Nanobody design against a bacterial DUF86 domain-containing protein

Target sequence: MSETHNEARYCRRHIQDMIDYCQKVLSNTEGLDHEAFSTDTLVYDATLRNLELIGEAAIHIPGDLRDAHPEIYWRRFIATRNRLVHGYWGIDDDVIWDVIRTDVPRLLPELRNLLNEVNKESG

Starting nanobody, numbered sequentially along the chain: QVKLEESGGGLVQAGGSLRLSCAASERSVSSNPMAWFRQAPGAEREFVAVIKGSDGRTYYADSVKGRFTISRDNAKVTVYLQMNNLKREDTAVYFCAVKKALGALTRPEAYGYWGQGTQVTVSS

Predicted structure:
């Protein structure tokens, strides 16, 4: 298997992981208002883990591919992951709620477009 | 070092009212959520109410909704709990706390600074 083929498969895996975690964030928070999210320990903890995993997968996508797709907010999701991993005081549930309701829904279709592009190039 | 000092506890008849206060020693926590928890003898510490420092939104345990009101002094890092129509089941030590980590507002483990507590006793 060529080095280029392995790199495309690696990128595709991480893009797919980001899509899967975005879908989990949306499905787990479907129908919740801000109060219900902020007071449900199980949903809250699962959402934080999925947000962390989105940013983790984004770190593994090559920098040149990320730079070619500035419409995707790579840095915001990587920064969210870094804050979650380090237990940073500066993030509160208002910020997390905004990420869930605004950033994740915007990210998902852009990731699907990117995945289609990567599949065409490998194919 | 943030210190929290509760006051306002005491003995009250069922149906009566009390107002608890909690003063934080530092303004550095003025934007953090501040909450009241309570603990009856032999029970786990239970969430009562929280007020967010960022926008003043409030959330309540189902057992106290409509009877208790949490509020916050804009000029100080002081939070209040107005307790009306008190019941015997409200008897507990009431603790003030400041949220320090991400986590659900109702989860005690998300809170890093705690007061010593103030006793509320509701007699029949």
């Amino acid at each position: 298997m060529s080095e280029t083929h392995n790199e495309a498969r690696y990128c595709r895996r991480h893009i797919q992981d980001m899509i899967d975690y975005c879908q989990k964030v949306l499905s787990n928070t479907e129908g919740l208002d801000h109060e219900a999210f902020s007071t449900d320990t199980l949903v809250y903890d699962a959402t934080l883990r999925n947000l962390e995993l989105i940013g983790e997968a984004a770190i593994h996508i090559p920098g040149d591919l990320r730079d070619a797709h500035p419409e995707i907010y790579w840095r915001r999701f990587i920064a969210t992951r870094n804050r979650l991993v380090h237990g940073y005081w500066g993030i509160d549930d208002d910020v997390i709620w905004d990420v869930i309701r605004t950033d994740v829904p915007r990210l998902l279709p852009e990731l699907r477009n990117l995945l289609n592009e990567v599949n065409k190039e490998s194919g | 070092q943030v210190k929290l000092e509760e006051s306002g506890g005491g003995l009250v008849q069922a149906g009566g009212s009390l107002r608890l206060s909690c003063a934080a020693s530092e303004r550095s926590v003025s934007s953090n959520p501040m909450a009241w928890f309570r603990q009856a003898p032999g029970a786990e510490r239970e969430f009562v109410a929280v007020i967010k420092g960022s926008d003043g939104r409030t959330y309540y345990a189902d057992s106290v909704k409509g009877r208790f009101t949490i509020s916050r002094d804009n000029a100080k890092v002081t939070v209040y709990l107005q307790m009306n129509n008190l019941k015997r089941e409200d008897t507990a030590v009431y603790f003030c706390a400041v949220k320090k980590a991400l986590g659900a507002l109702t989860r005690p483990e998300a809170y890093g600074y705690w007061g010593q507590g103030t006793q509320v006793t509701v007699s029949s």

All structures here are computed, and every change in binding is a prediction drawn from the modeled interface rather than a measurement.

1. Once Y59K is introduced, the nanobody is predicted to become a weaker binder. In the starting design, Y59 of CDR2 rests against the target's E35 and T39. A lysine might seem a natural partner for a glutamate, but the mutant cannot be placed reliably on the target, so its contacts are unknown. The broad aromatic ring probably offers a fit that a thin, flexible chain cannot. The starting design remains the current lead.

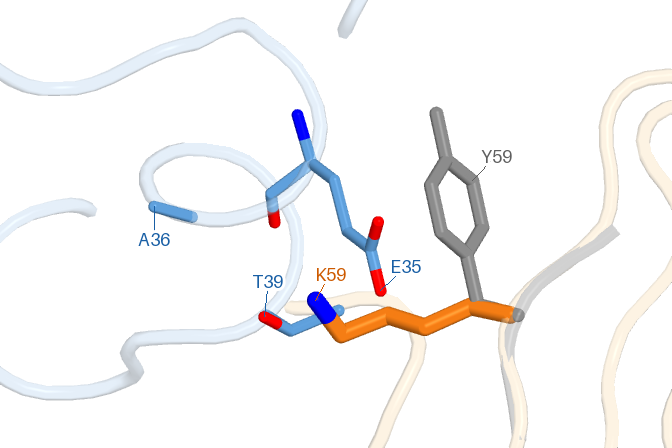
Y59K laid onto the earlier design's pose near target E35 and T39, with the old side chain gray, the new one orange and the target's residues blue. Here and below, any dashes link polar atoms that lie close in one sampled model; some don't hold up in repeat predictions, and the text doesn't count them.

2. The next mutant carries K100L, which appears to leave modeled binding unaffected. K100, in CDR3, lies against the target's W89, whereas leucine only grazes that ring. Lysine has a long hydrocarbon stem that can cover an aromatic face, so a more hydrophobic replacement need not do better. K100 stays.

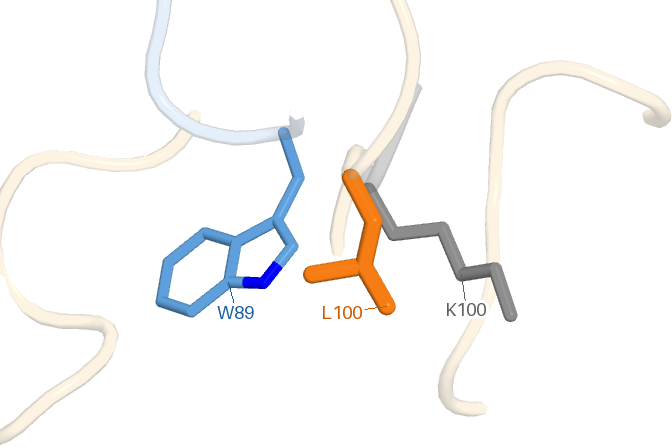
K100L beside target W89.

3. With A104H, the nanobody is expected to bind more loosely. The small methyl group of A104 in CDR3 nestles among the target's T39, T41 and Y44. With histidine there, no dependable bound structure emerges. A likely reason is that the ring needs more room than this niche provides, and the edit is dropped.

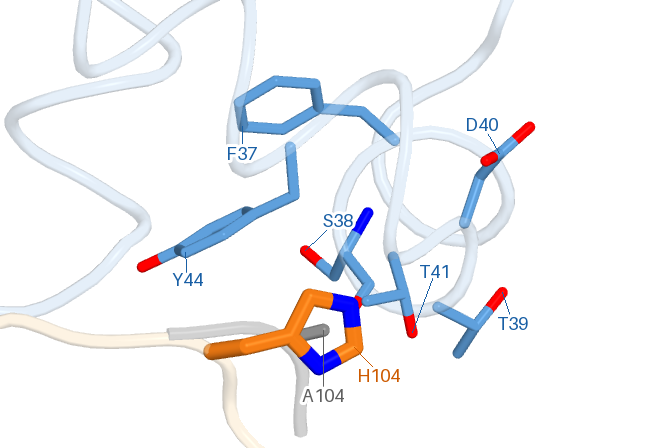
A104H among target residues including T39, T41 and Y44.

4. Introducing G103N gives a weaker predicted binder. G103 of CDR3 makes only faint contact with the target's Y44, and the asparagine mutant has no trustworthy placement. Glycine can matter even when it touches little, because it permits close approach and backbone angles that other residues resist. Either property could be at work here, and the current lead keeps its glycine.

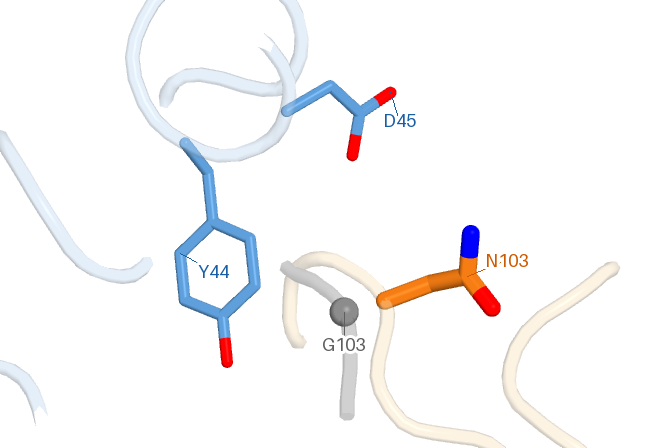
G103N near target Y44 and D45.

5. Modeled here is A104V, and it appears to impair binding. Valine keeps the hydrophobic character of alanine but branches close to the backbone, and the model no longer settles on a bound arrangement. Since histidine also fares poorly, size seems to be the common problem in the space between the target's T39, T41 and Y44. A104 is retained.

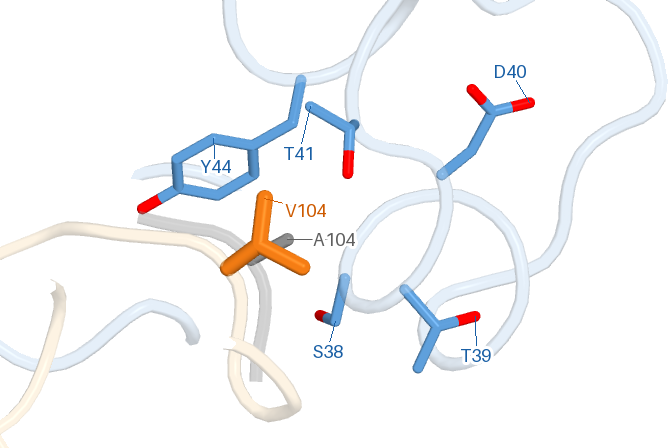
A104V among target residues including T39, T41 and Y44.

6. As for R107N, the mutant is predicted to bind more tightly. R107 of CDR3 leans on the target's T41 and forms a salt bridge with its D45. Asparagine keeps the T41 contact and gives up the bridge, so the contacts alone do not explain the gain. In general, an exposed salt bridge can be worth little once the costs of shedding water and immobilizing a long side chain are paid. R107N becomes the current lead.

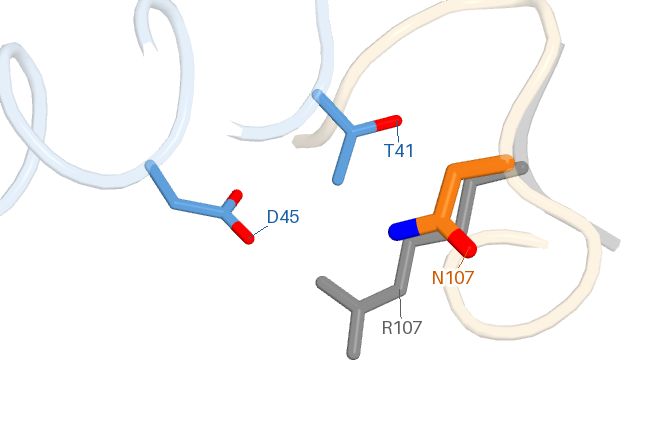
R107N beside target T41 and D45.

7. Once G103F is added, predicted binding becomes far weaker. In the current lead, the binder's G103 skims the target's Y44 and L48, neighbors that might seem to invite an aromatic ring. Yet the phenylalanine mutant yields no credible complex. As with asparagine, the side chain may crowd the target or distort the loop, and the edit is set aside.

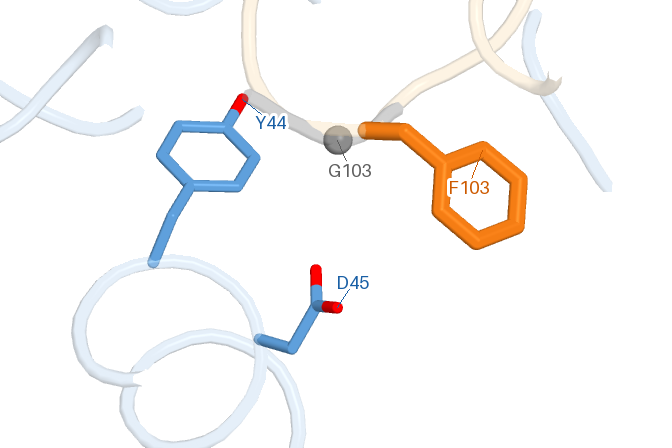
G103F near target Y44 and D45.

8. The edit modeled next is V98A, and binding appears essentially unchanged. V98 of CDR3 just brushes the target's W89, while alanine has no consistent target contact. Elsewhere, the binder's N32 and K100 lose their packing with W89, and its L102 leaves the target's L84. In exchange, the binder's N32 and P33 meet the target's I91, and its K52 gains a salt bridge to the target's D92. These changes may roughly cancel, and V98 stays.

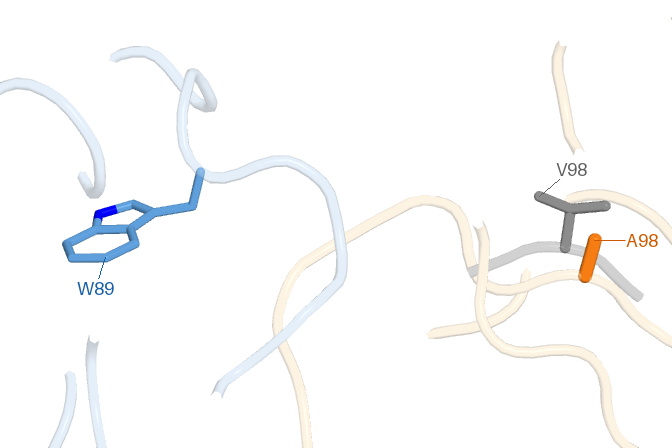
V98A beside target W89.

9. With N107T, the computed binding is looser. At this CDR3 position, threonine sits against the target's T41 just as asparagine does, so the contacts give no clear reason for the loss. Asparagine outperforms both the longer arginine and the branched threonine, which suggests that something more specific than shortness or neutrality matters. N107 is kept.

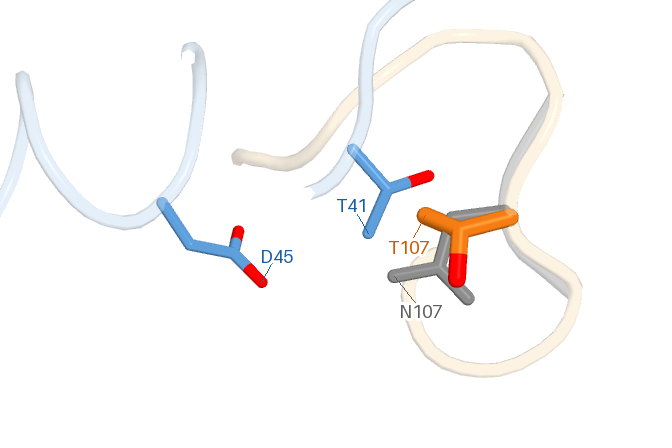
N107T beside target T41 and D45.

10. When Y59K is introduced into the current lead, which now carries R107N, it gives a far weaker predicted binder. The CDR2 tyrosine here lies against the target's E35, and the lysine mutant again lacks a reliable placement. A loss in both backgrounds strengthens the inference that the ring serves this site better than a complementary charge. Y59 stays.

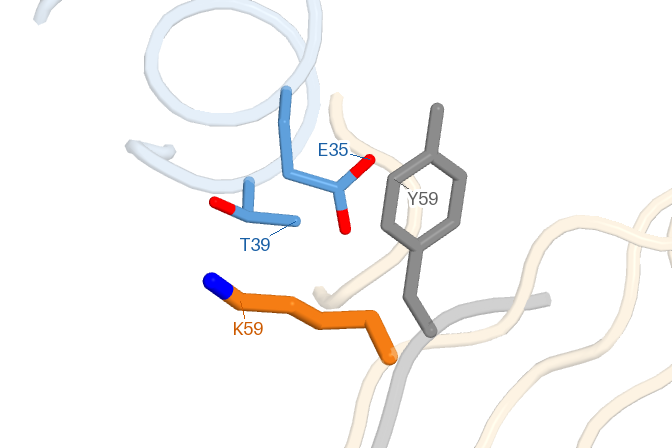
Y59K near target E35 and T39.

11. Modeling S54H appears to leave binding where it was. S54 of CDR2 only lightly touches the target's D92 in the current lead, and histidine finds no lasting partner. The larger side chain seems to be tolerated without adding anything, as often happens at the edge of an interface. The serine is retained.

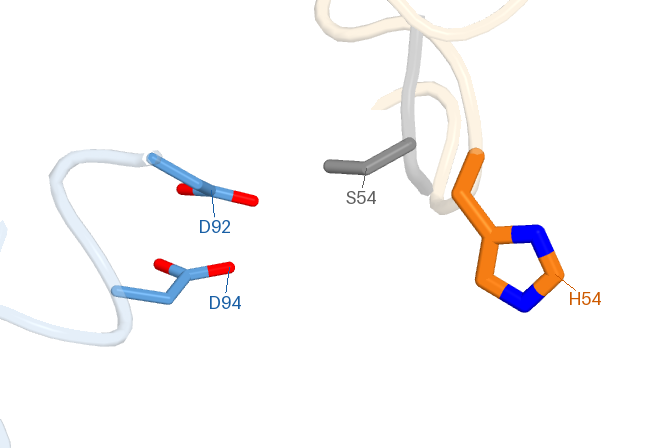
S54H near target D92 and D94.

12. In the case of G103D, the nanobody is expected to bind far more loosely. The CDR3 glycine passes close to the target's Y44 and L48, and with aspartate in its place the bound structure is too uncertain to read. Repulsion from the target's nearby D45 could contribute, but neutral replacements also do badly, so charge is unlikely to be the whole story. The current lead is unchanged.

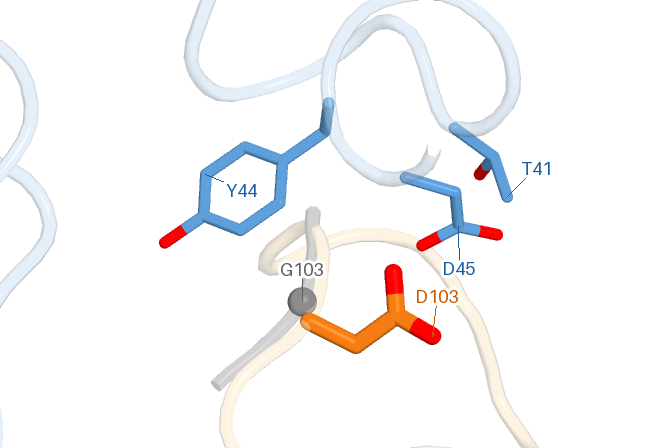
G103D near target T41, Y44 and D45.

13. Once L102D is introduced, the nanobody is predicted to become a far tighter binder. L102 of CDR3 contacts the target's L48, L84, I91, D92 and I96, a largely hydrophobic group that would seem to suit it. Aspartate keeps only L48 from that group, but now meets the target's G90 and forms a hydrogen bond to the backbone of I91. The binder's K52 also gains a salt bridge to the target's D92. A carboxylate is a good acceptor for backbone NH groups, so it plausibly anchors this target loop more precisely than leucine can. The current lead now carries L102D/R107N.

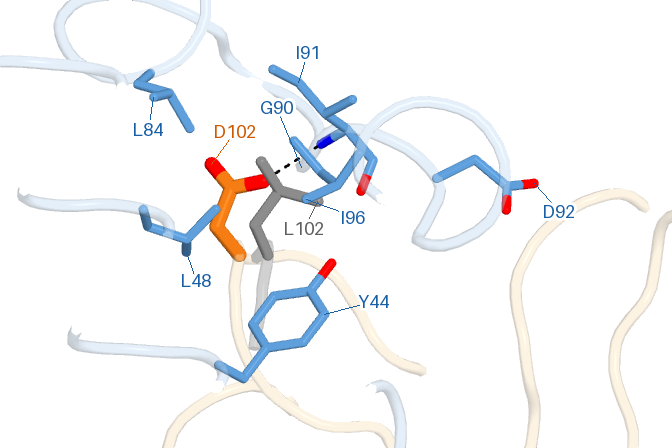
L102D among target residues including L48, L84, G90, I91, D92 and I96.

14. What is modeled in this case is A101Y, and it appears to enhance binding. Both alanine and tyrosine at this CDR3 position make only glancing contact with the target's G90, so no new interaction accounts for the gain. The ring might help to hold the binder's own loop in shape, though that is conjecture. The edit is carried forward, making A101Y/L102D/R107N the current lead.

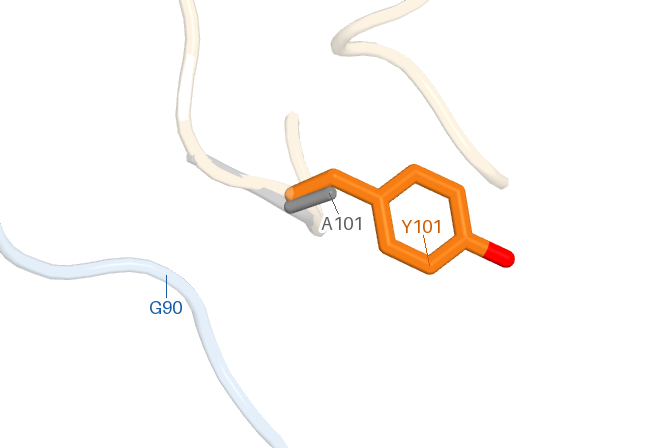
A101Y beside target G90.

15. Adding G103D to this lead is predicted to loosen binding greatly. The CDR3 glycine now grazes the target's Y44, D45 and L48, and the aspartate mutant once more has no believable position on the target. Aspartate is favored at binder position 102 and strongly disfavored one residue along, a reminder that the value of a charge depends on its exact surroundings. G103 stays.

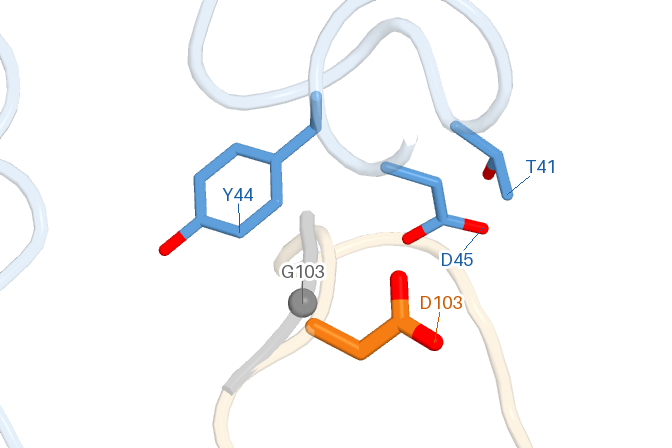
G103D near target T41, Y44 and D45.

16. Introducing G103T makes the nanobody a weaker binder in the model. Where the CDR3 glycine makes only light contacts, threonine forms a hydrogen bond to the target's D45. The binder's K100 and Y113 also gain hydrogen bonds to the target's Y88, as does its N107 to the target's T41. However, the binder's K100 loses its backbone hydrogen bond with the target's G90, while its A104 and L105 lose packing with the target's Y44 and S38, respectively. The side chain seems to shift the loop at a cost that the new bonds do not repay, and the edit is dropped.

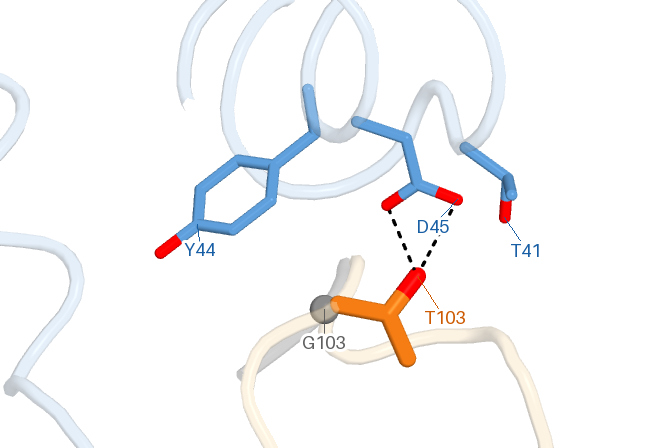
G103T near target T41, Y44 and D45.

17. As for Y101F, the mutant is predicted to bind just like the current lead. Phenylalanine at this CDR3 position brushes the target's G90 much as tyrosine does. The hydroxyl group therefore seems dispensable, and the advantage over alanine probably comes from the ring or its bulk. Y101 is kept.

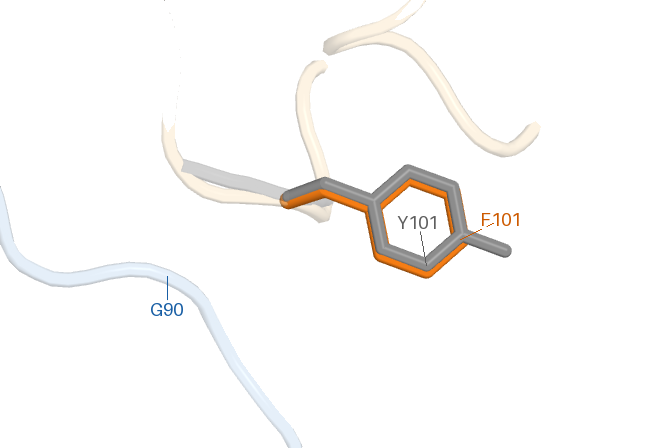
Y101F beside target G90.

The best design overall is A101Y/L102D/R107N, with a confidently modeled interface and far stronger predicted binding than the starting nanobody.

Final sequence: QVKLEESGGGLVQAGGSLRLSCAASERSVSSNPMAWFRQAPGAEREFVAVIKGSDGRTYYADSVKGRFTISRDNAKVTVYLQMNNLKREDTAVYFCAVKKYDGALTNPEAYGYWGQGTQVTVSS

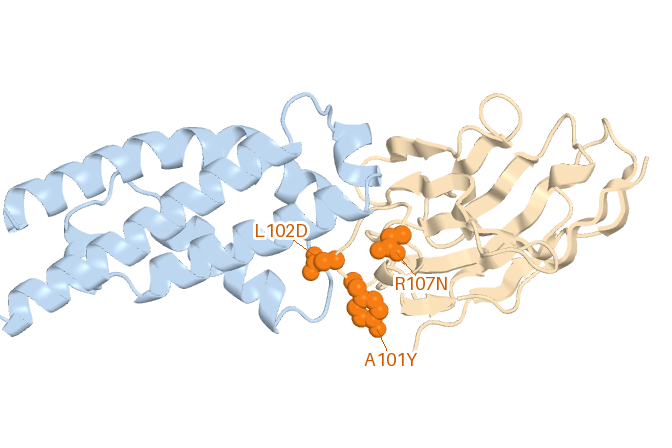
The whole final complex, with the target pale blue, the binder pale orange and the side chains that differ from the start shown as orange spheres.

The predictions favor a binder whose CDR3 fits closely against both the target's Y88 to D92 loop and its helical surface around S38 to L48. On the loop side, they favor aspartate at binder position 102, where it can bond to the backbone of the target's I91, and an aromatic ring at position 101. The binder's K100 bonds to the target's backbone at Y88 and G90, and joins the binder's N32 and Y113 in covering the target's W89. On the helical side, the preference is for glycine at binder position 103, alanine at 104 and asparagine at 107. The binder's L105 and T106, never varied, bond to the target's backbone at S38 and T39.

In CDR2, the predictions favor tyrosine over lysine at position 59, against the target's E35. The binder's K52 forms salt bridges with the target's D92, D93 and D94, and its R57 reaches the target's H34 and D94, so positive charge appears to suit this acidic patch, although neither residue was varied. The single substitutions tried at binder positions 54, 98 and 100 make little predicted difference.

The predictions disfavor every side chain tried at binder position 103, and both enlargements of 104. They also caution against adding or keeping a positive charge merely because the target's E35 or D45 is near, and against assuming that extra hydrogen bonds make up for a disturbed fit.